Designing a minibinder against a hemerythrin-like protein

A phenylalanine, next to a tyrosine and between two histidines on one helix, marks the site on our target, a hemerythrin-like domain-containing protein from saccharomyceta.

The target: MSDQCDTKNSNDTAPSQGAEVDCDKPEKELPKLTPAEFRVYNRLAEHMDYFHNHFRHSWNELYTACSDNKRPSGVSIRQFLNMGSQFLSQLNVHHSIEEQSIFPVLAKKMPEFKKEVHLLKQHKEIHKGMDRLEAYLMDCRSGEKELRLDEMKKVMDSFGKVLWDHLDDEVKTLRAENMRKYWTQEEMRRLPI

The starting binder, of 63 residues: NKEEFEKELKEFVKEIRKELKEEGVSKEDAEEAVRFRGLIYYMDYIIDNGQLYSLEEVEELLK

Computed backbone of the complex, before any changes:
Amino acid sequence: MSDQCDTKNSNDTAPSQGAEVDCDKPEKELPKLTPAEFRVYNRLAEHMDYFHNHFRHSWNELYTACSDNKRPSGVSIRQFLNMGSQFLSQLNVHHSIEEQSIFPVLAKKMPEFKKEVHLLKQHKEIHKGMDRLEAYLMDCRSGEKELRLDEMKKVMDSFGKVLWDHLDDEVKTLRAENMRKYWTQEEMRRLPI
Amino acid sequence: NKEEFEKELKEFVKEIRKELKEEGVSKEDAEEAVRFRGLIYYMDYIIDNGQLYSLEEVEELLK
Repeated sequence: MSDQCDTKNSNDTAPSQGAEVDCDKPEKELPKLTPAEFRVYNRLAEHMDYFHNHFRHSWNELYTACSDNKRPSGVSIRQFLNMGSQFLSQLNVHHSIEEQSIFPVLAKKMPEFKKEVHLLKQHKEIHKGMDRLEAYLMDCRSGEKELRLDEMKKVMDSFGKVLWDHLDDEVKTLRAENMRKYWTQEEMRRLPI
Repeated sequence: NKEEFEKELKEFVKEIRKELKEEGVSKEDAEEAVRFRGLIYYMDYIIDNGQLYSLEEVEELLK
């Protein structure tokens, strides 16, 4: 069984790929973590990514319907509006727990989780977009507006990029390669999250 | 349903408090652990069930 990375033999080739390297700019300059150490340091990223994949799935269900201009088969207008409200309610709870509990704990040592920095600015913009989508869904429920999937798409597009960037950026910040800069293994084990 | 979740959460909290007391964890540290682990429990719950409480309601249940 061949187990080497030999695809990178040429000048721009070969083995530069040892680059699985994985550990880039401080990653490459730090000792490689054992699998056990990696699991400790990467635990928060994996758990957060689990939550984020749920939100990606929920977003995609709504967004695909809007892009195709067609509700899913067997889903009434009322059920579809409920899907949208469920997505917003769940995302709001997730962000609230992050802001009130998770981020303050991490911010004790990590500048990335302090107020007025990238991740929290993303949260602010996402909340504005969530408010717009909630208002649209409420207008549809009340009969103030007829549900139009192209209009709903425009509302979703108004914050979709920042949401998706944030779902990636937060997990990247929590990856082992970054967490090891701030926390010891014992501290990682004692984090309640 | 809500009643079932509340019952399950209270049992989860009860077991955590029992374990932490047996381990000699201070009351202050135990309360902190209950809050965080209970909030994580709720985040896991909503993914599978789609049913939501306000965050305030969940925090109150954890007391």

All structures here, and all verdicts on binding, are computed rather than measured. Each mutant is made from and compared with the parent, the best design so far.

1. Q: Does M43T, in binder helix 2, make binding tighter, looser or the same? A: Far looser, by prediction. Met43 rests against target Phe51, His94 and Ile97, whereas the mutant cannot be placed reliably. Threonine is probably too short and polar for this pocket.

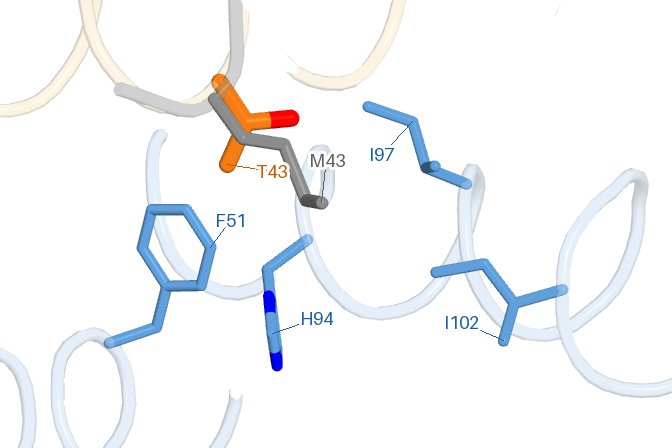
M43T, old side chain gray and new orange, with target Phe51, His94, Ile97 and Ile102 in blue. Throughout, dashed lines are the polar contacts of just the one model drawn; a bond that most other predictions lack is treated as absent in the text.

2. Q: How does L55S, in helix 3, affect complex formation? A: It is predicted to change little. Leu55 touches target Ser96 and Ile97; serine instead hydrogen-bonds to target Gln100, which may offset the lost packing. The parent stays.

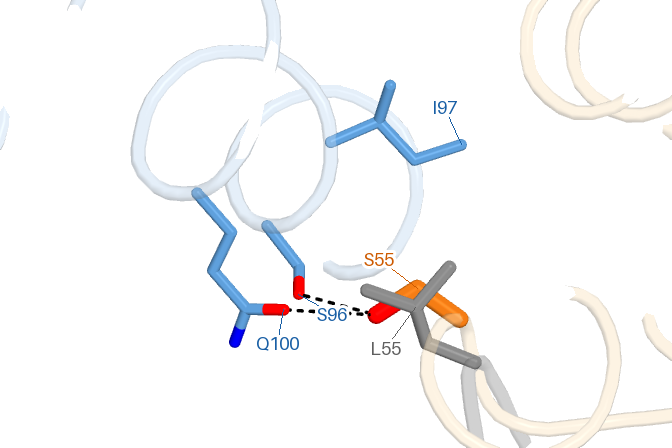
L55S beside target Ser96, Ile97 and Gln100.

3. Q: If we make L55N, do we lose affinity? A: Yes, predicted affinity falls sharply. Leucine's packing against target Ser96 and Ile97 gives way to an uncertain bound position. Since serine is tolerated, polarity alone cannot explain this.

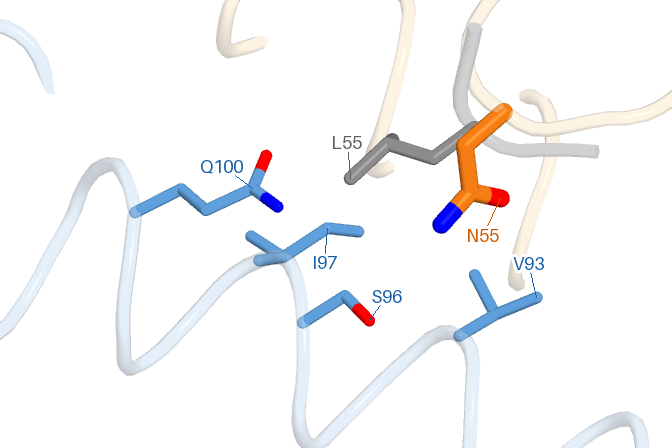
L55N beside target Val93, Ser96, Ile97 and Gln100.

4. Q: True or false: M43F costs some binding. A: True, modelled binding weakens. The ring keeps target Phe51 and His94 and adds Phe55 and Gln90, but loses Ile97. Flexible methionine seems the better fit.

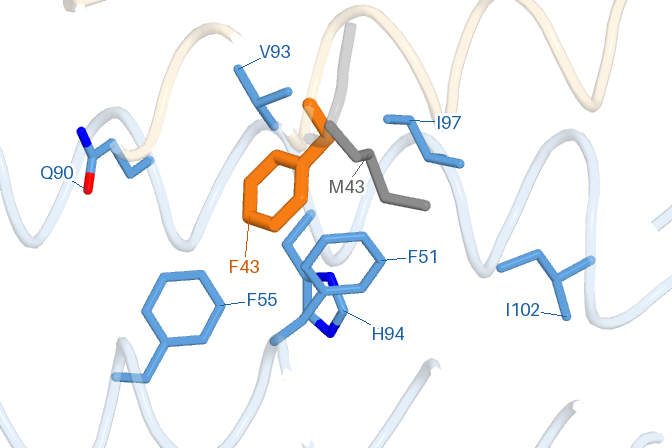
M43F among target Phe51, Phe55, Gln90, His94 and Ile97.

5. Q: Is binding up, down or flat after R35S and F36M in helix 2? A: Up, by prediction, making this the parent. Position 35 loses its hydrogen bond to target Ser101. Position 36 trades target Ser101 for Ile193, keeping Val105 and Pro192, and binder Arg37 gains a hydrogen bond to target Leu191's backbone. Neither substitution can be credited alone.

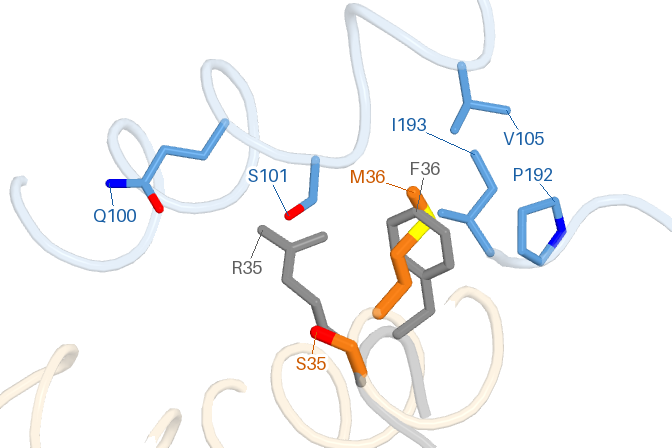
R35S and F36M near target Ser101, Val105, Pro192 and Ile193.

6. Q: Should the S35T mutant bind worse than the parent? A: No, it is expected to bind about the same. Neither side chain steadily touches the target, though binder Arg37 loses its bonds to the backbone of target Leu191 and Pro192. Serine stays.

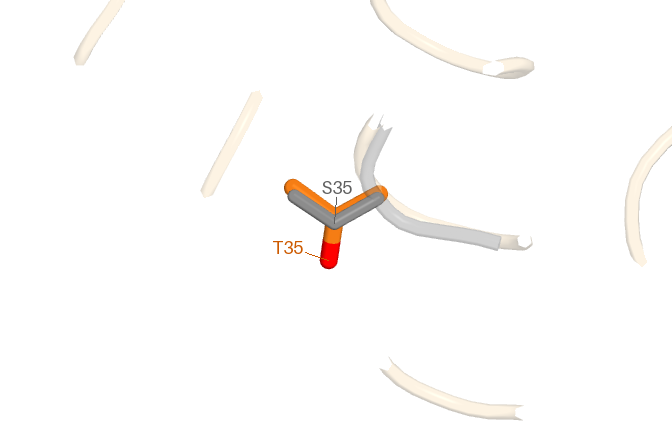
S35T, with no target residue close enough to draw.

7. Q: What is the verdict on I47A, in helix 2: tighter, looser or the same? A: Tighter, as computed, and alanine is carried forward. Ile47 touches target Phe51 and His54; alanine touches both plus Tyr50. Binder Ile40 and Met43 now reach target Ile102, although binder Arg37 loses its backbone partners. A smaller side chain may let the helix settle closer.

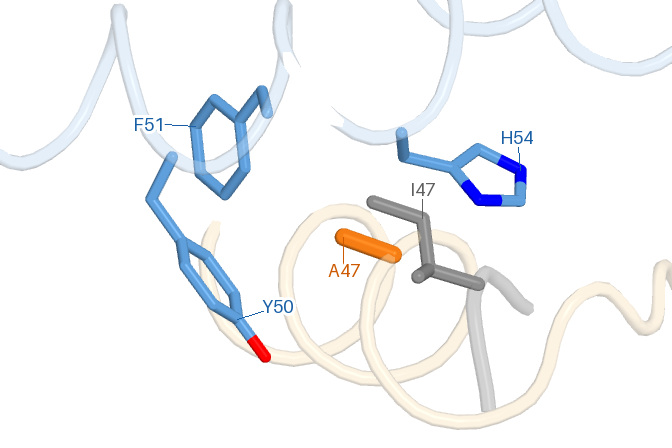
I47A against target Tyr50, Phe51 and His54.

8. Q: What does D48Y, in helix 2, do to complex formation? A: It is predicted to disfavour it strongly. Both side chains touch and hydrogen-bond to target Tyr50, but binder Asp44 loses its bond to target His47, and binder Met43 leaves target Ile102. The bulky ring may shift the helix.

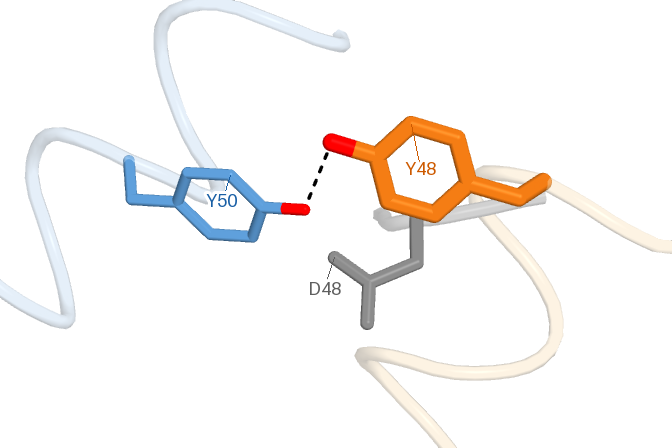
D48Y beside target Tyr50.

9. Q: Do we lose affinity with I46L, in helix 2? A: Yes, computed affinity drops steeply. The side chain moves from target Gln90 to Val93, while binder Gly50 and Leu52 lose contact with target Gln90 and Ser89 respectively. Isoleucine's branching may help seat the adjoining loop.

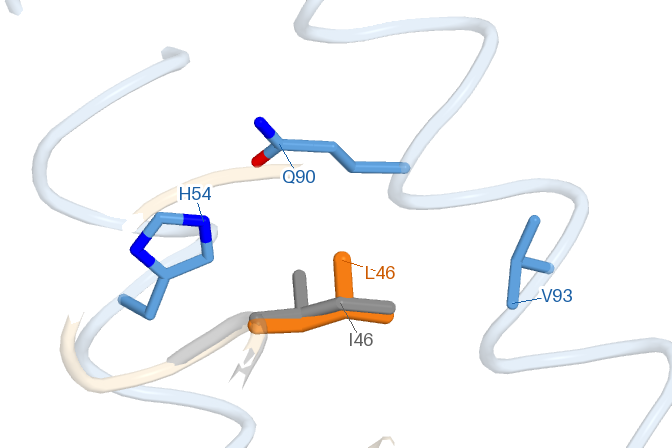
I46L near target His54, Gln90 and Val93.

10. Q: True or false: A33I, in helix 2, sacrifices some binding. A: False; it gains predicted binding and becomes the parent. Alanine has no lasting contact, whereas isoleucine reaches target Pro192, plausibly burying more nonpolar surface. Binder Gln51 also gains a hydrogen bond to target Ser89.

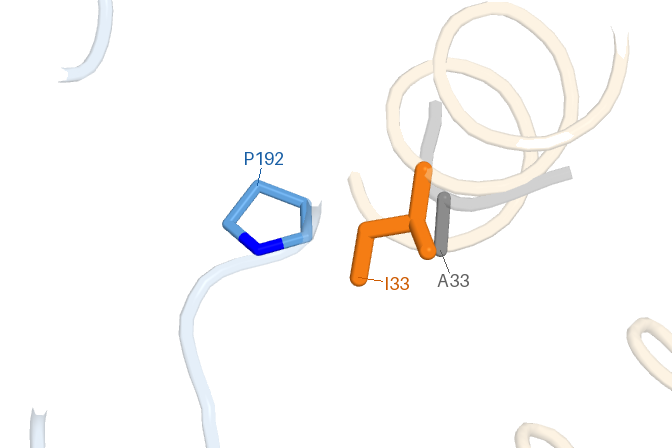
A33I beside target Pro192.

11. Q: Up, down or flat: binding after S35T in this parent? A: Down, in the model. Again neither residue holds a target contact, so contacts do not explain the result. A previously neutral substitution can fare differently in a new background.

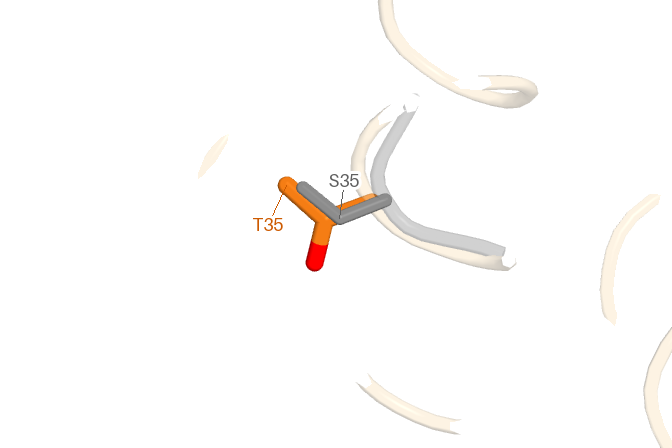
S35T, with no target residue within drawing distance.

12. Q: Should R37I, in helix 2, bind worse than the parent? A: Yes, far worse, by prediction. In this parent Arg37 again hydrogen-bonds to target Pro192's backbone. Isoleucine's side chain cannot, and no dependable complex emerges. Earlier mutants lose that bond without penalty, so arginine's length or charge may also matter.

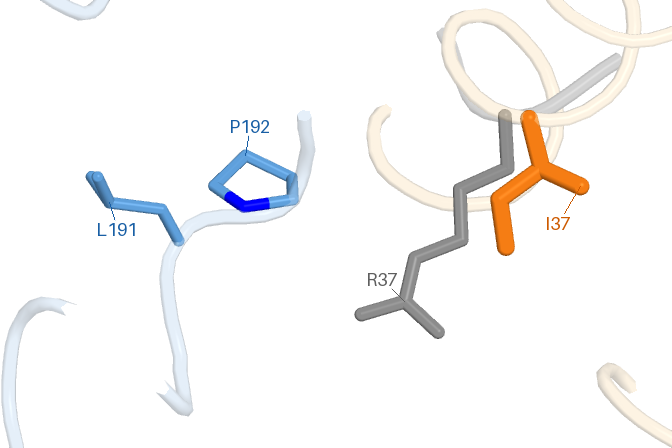
R37I laid onto the parent's pose, near target Leu191 and Pro192.

13. Q: Tighter, looser or the same with L55F? A: Much looser, as modelled. Leu55 lies against target Ile97, while the mutant finds no convincing placement. The ring may crowd this spot, though size alone would not explain asparagine's result.

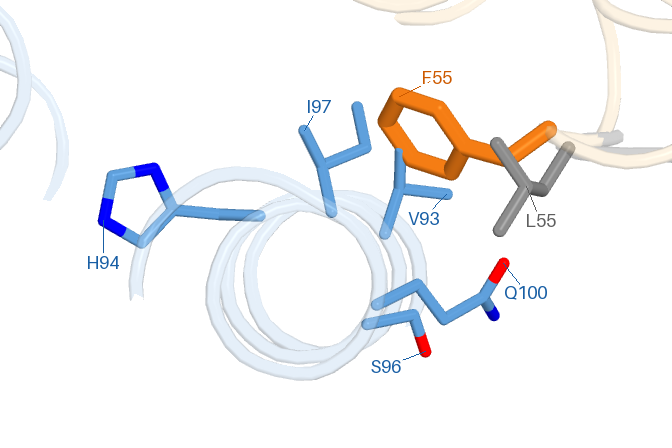
L55F laid onto the parent's pose, near target Val93, Ser96, Ile97 and Gln100.

14. Q: How does complex formation respond to D48N? A: It is predicted to be disfavoured. Both residues hydrogen-bond to target Tyr50, so contacts offer no explanation. Since tyrosine also does worse, aspartate's negative charge may matter.

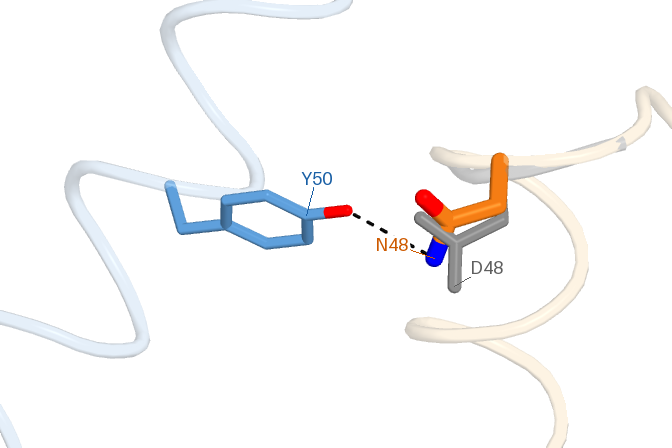
D48N beside target Tyr50.

15. Q: If we make Q51K, in the binder's loop, does affinity fall? A: Yes, it is predicted to. Gln51 nestles against target Ser89 and Gln90, hydrogen-bonding to the former and to the latter's backbone. Lysine only grazes Gln90, and the missing bonds probably account for the loss.

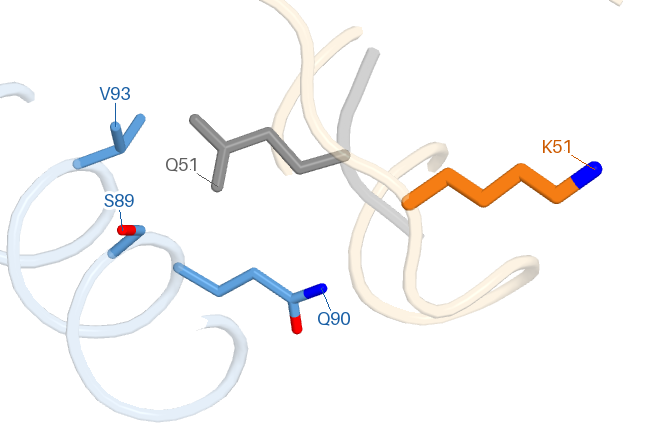
Q51K near target Ser89, Gln90 and Val93.

16. Q: True or false: M36L weakens binding. A: False; computed binding is roughly retained. Met36 touches target Val105 and Pro192, and leucine touches target Ser101, Pro192 and Ile193. Either nonpolar chain seems to serve, and methionine stays.

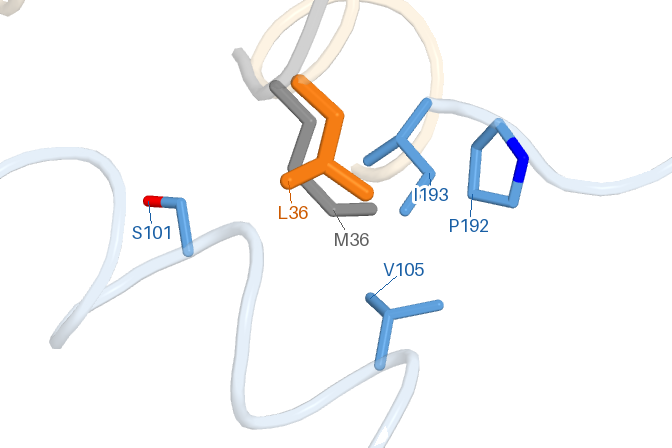
M36L among target Ser101, Val105, Pro192 and Ile193.

17. Q: Does L39K, in helix 2, send binding up, down or leave it flat? A: Down, by prediction. Lysine keeps leucine's contact with target Ile97 and adds a hydrogen bond to target Ser101. That bond may not repay the cost of partly burying a charge.

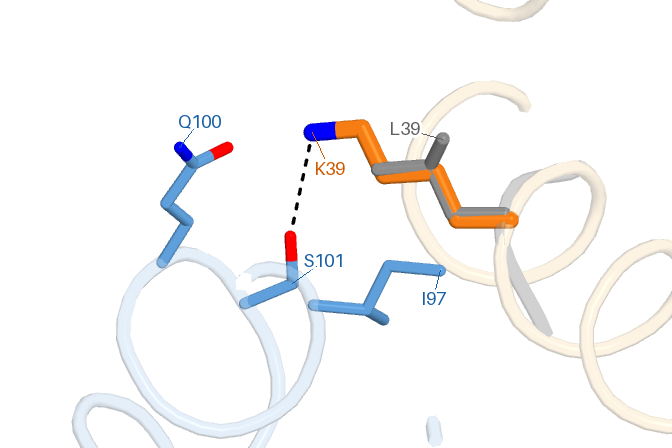
L39K beside target Ile97, Gln100 and Ser101.

18. Q: Should M36L with I40F, both in helix 2, bind worse than the parent? A: No, similar binding is expected. Leu36 adds target Ser101, and Phe40 keeps target Ile193 while adding His47, Phe51 and Ile102. However, binder Gln51 loses target Ser89 and binder Ile46 loses target Val93, perhaps cancelling the gains. Neither substitution is kept.

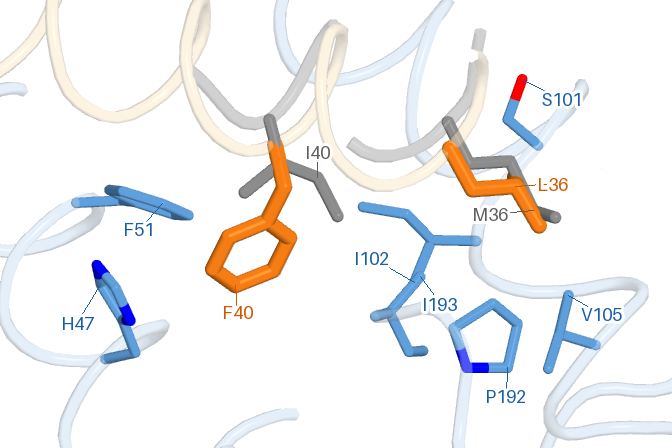
M36L and I40F among target His47, Phe51, Ser101, Ile102, Pro192 and Ile193.

The best design is mutant 10, carrying A33I, R35S, F36M and I47A. Its interface is modelled with confidence, and it is predicted to bind far better than the start.

Its sequence: NKEEFEKELKEFVKEIRKELKEEGVSKEDAEEIVSMRGLIYYMDYIADNGQLYSLEEVEELLK

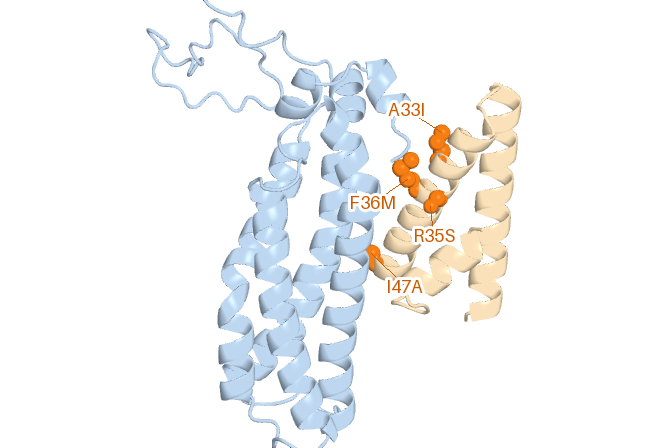
The final complex, target pale blue and binder pale orange, with side chains that differ from the start as orange spheres.

For this target, the predictions favour a largely nonpolar face on binder helix 2. Flexible Met43 sits among target Phe51, His94, Ile97 and Ile102, flanked on the binder by nonpolar Leu39 and Ile40, branched Ile46 and small Ala47. Near target Pro192, they favour isoleucine at binder position 33 and accept methionine or leucine at 36.

Around that face, they favour keeping the binder's polar Arg37, Asp44, Asp48 and Gln51, which hydrogen-bond respectively to the target's Pro192 backbone, His47, Tyr50 and Ser89. Binder position 55 takes leucine or, as tested in the starting design, serine.

They argue against threonine or phenylalanine at binder position 43, leucine at 46, lysine at 39 or 51, isoleucine at 37, tyrosine or asparagine at 48, asparagine or phenylalanine at 55 and, in the final background, threonine at 35. Extra contacts alone do not ensure better predicted binding.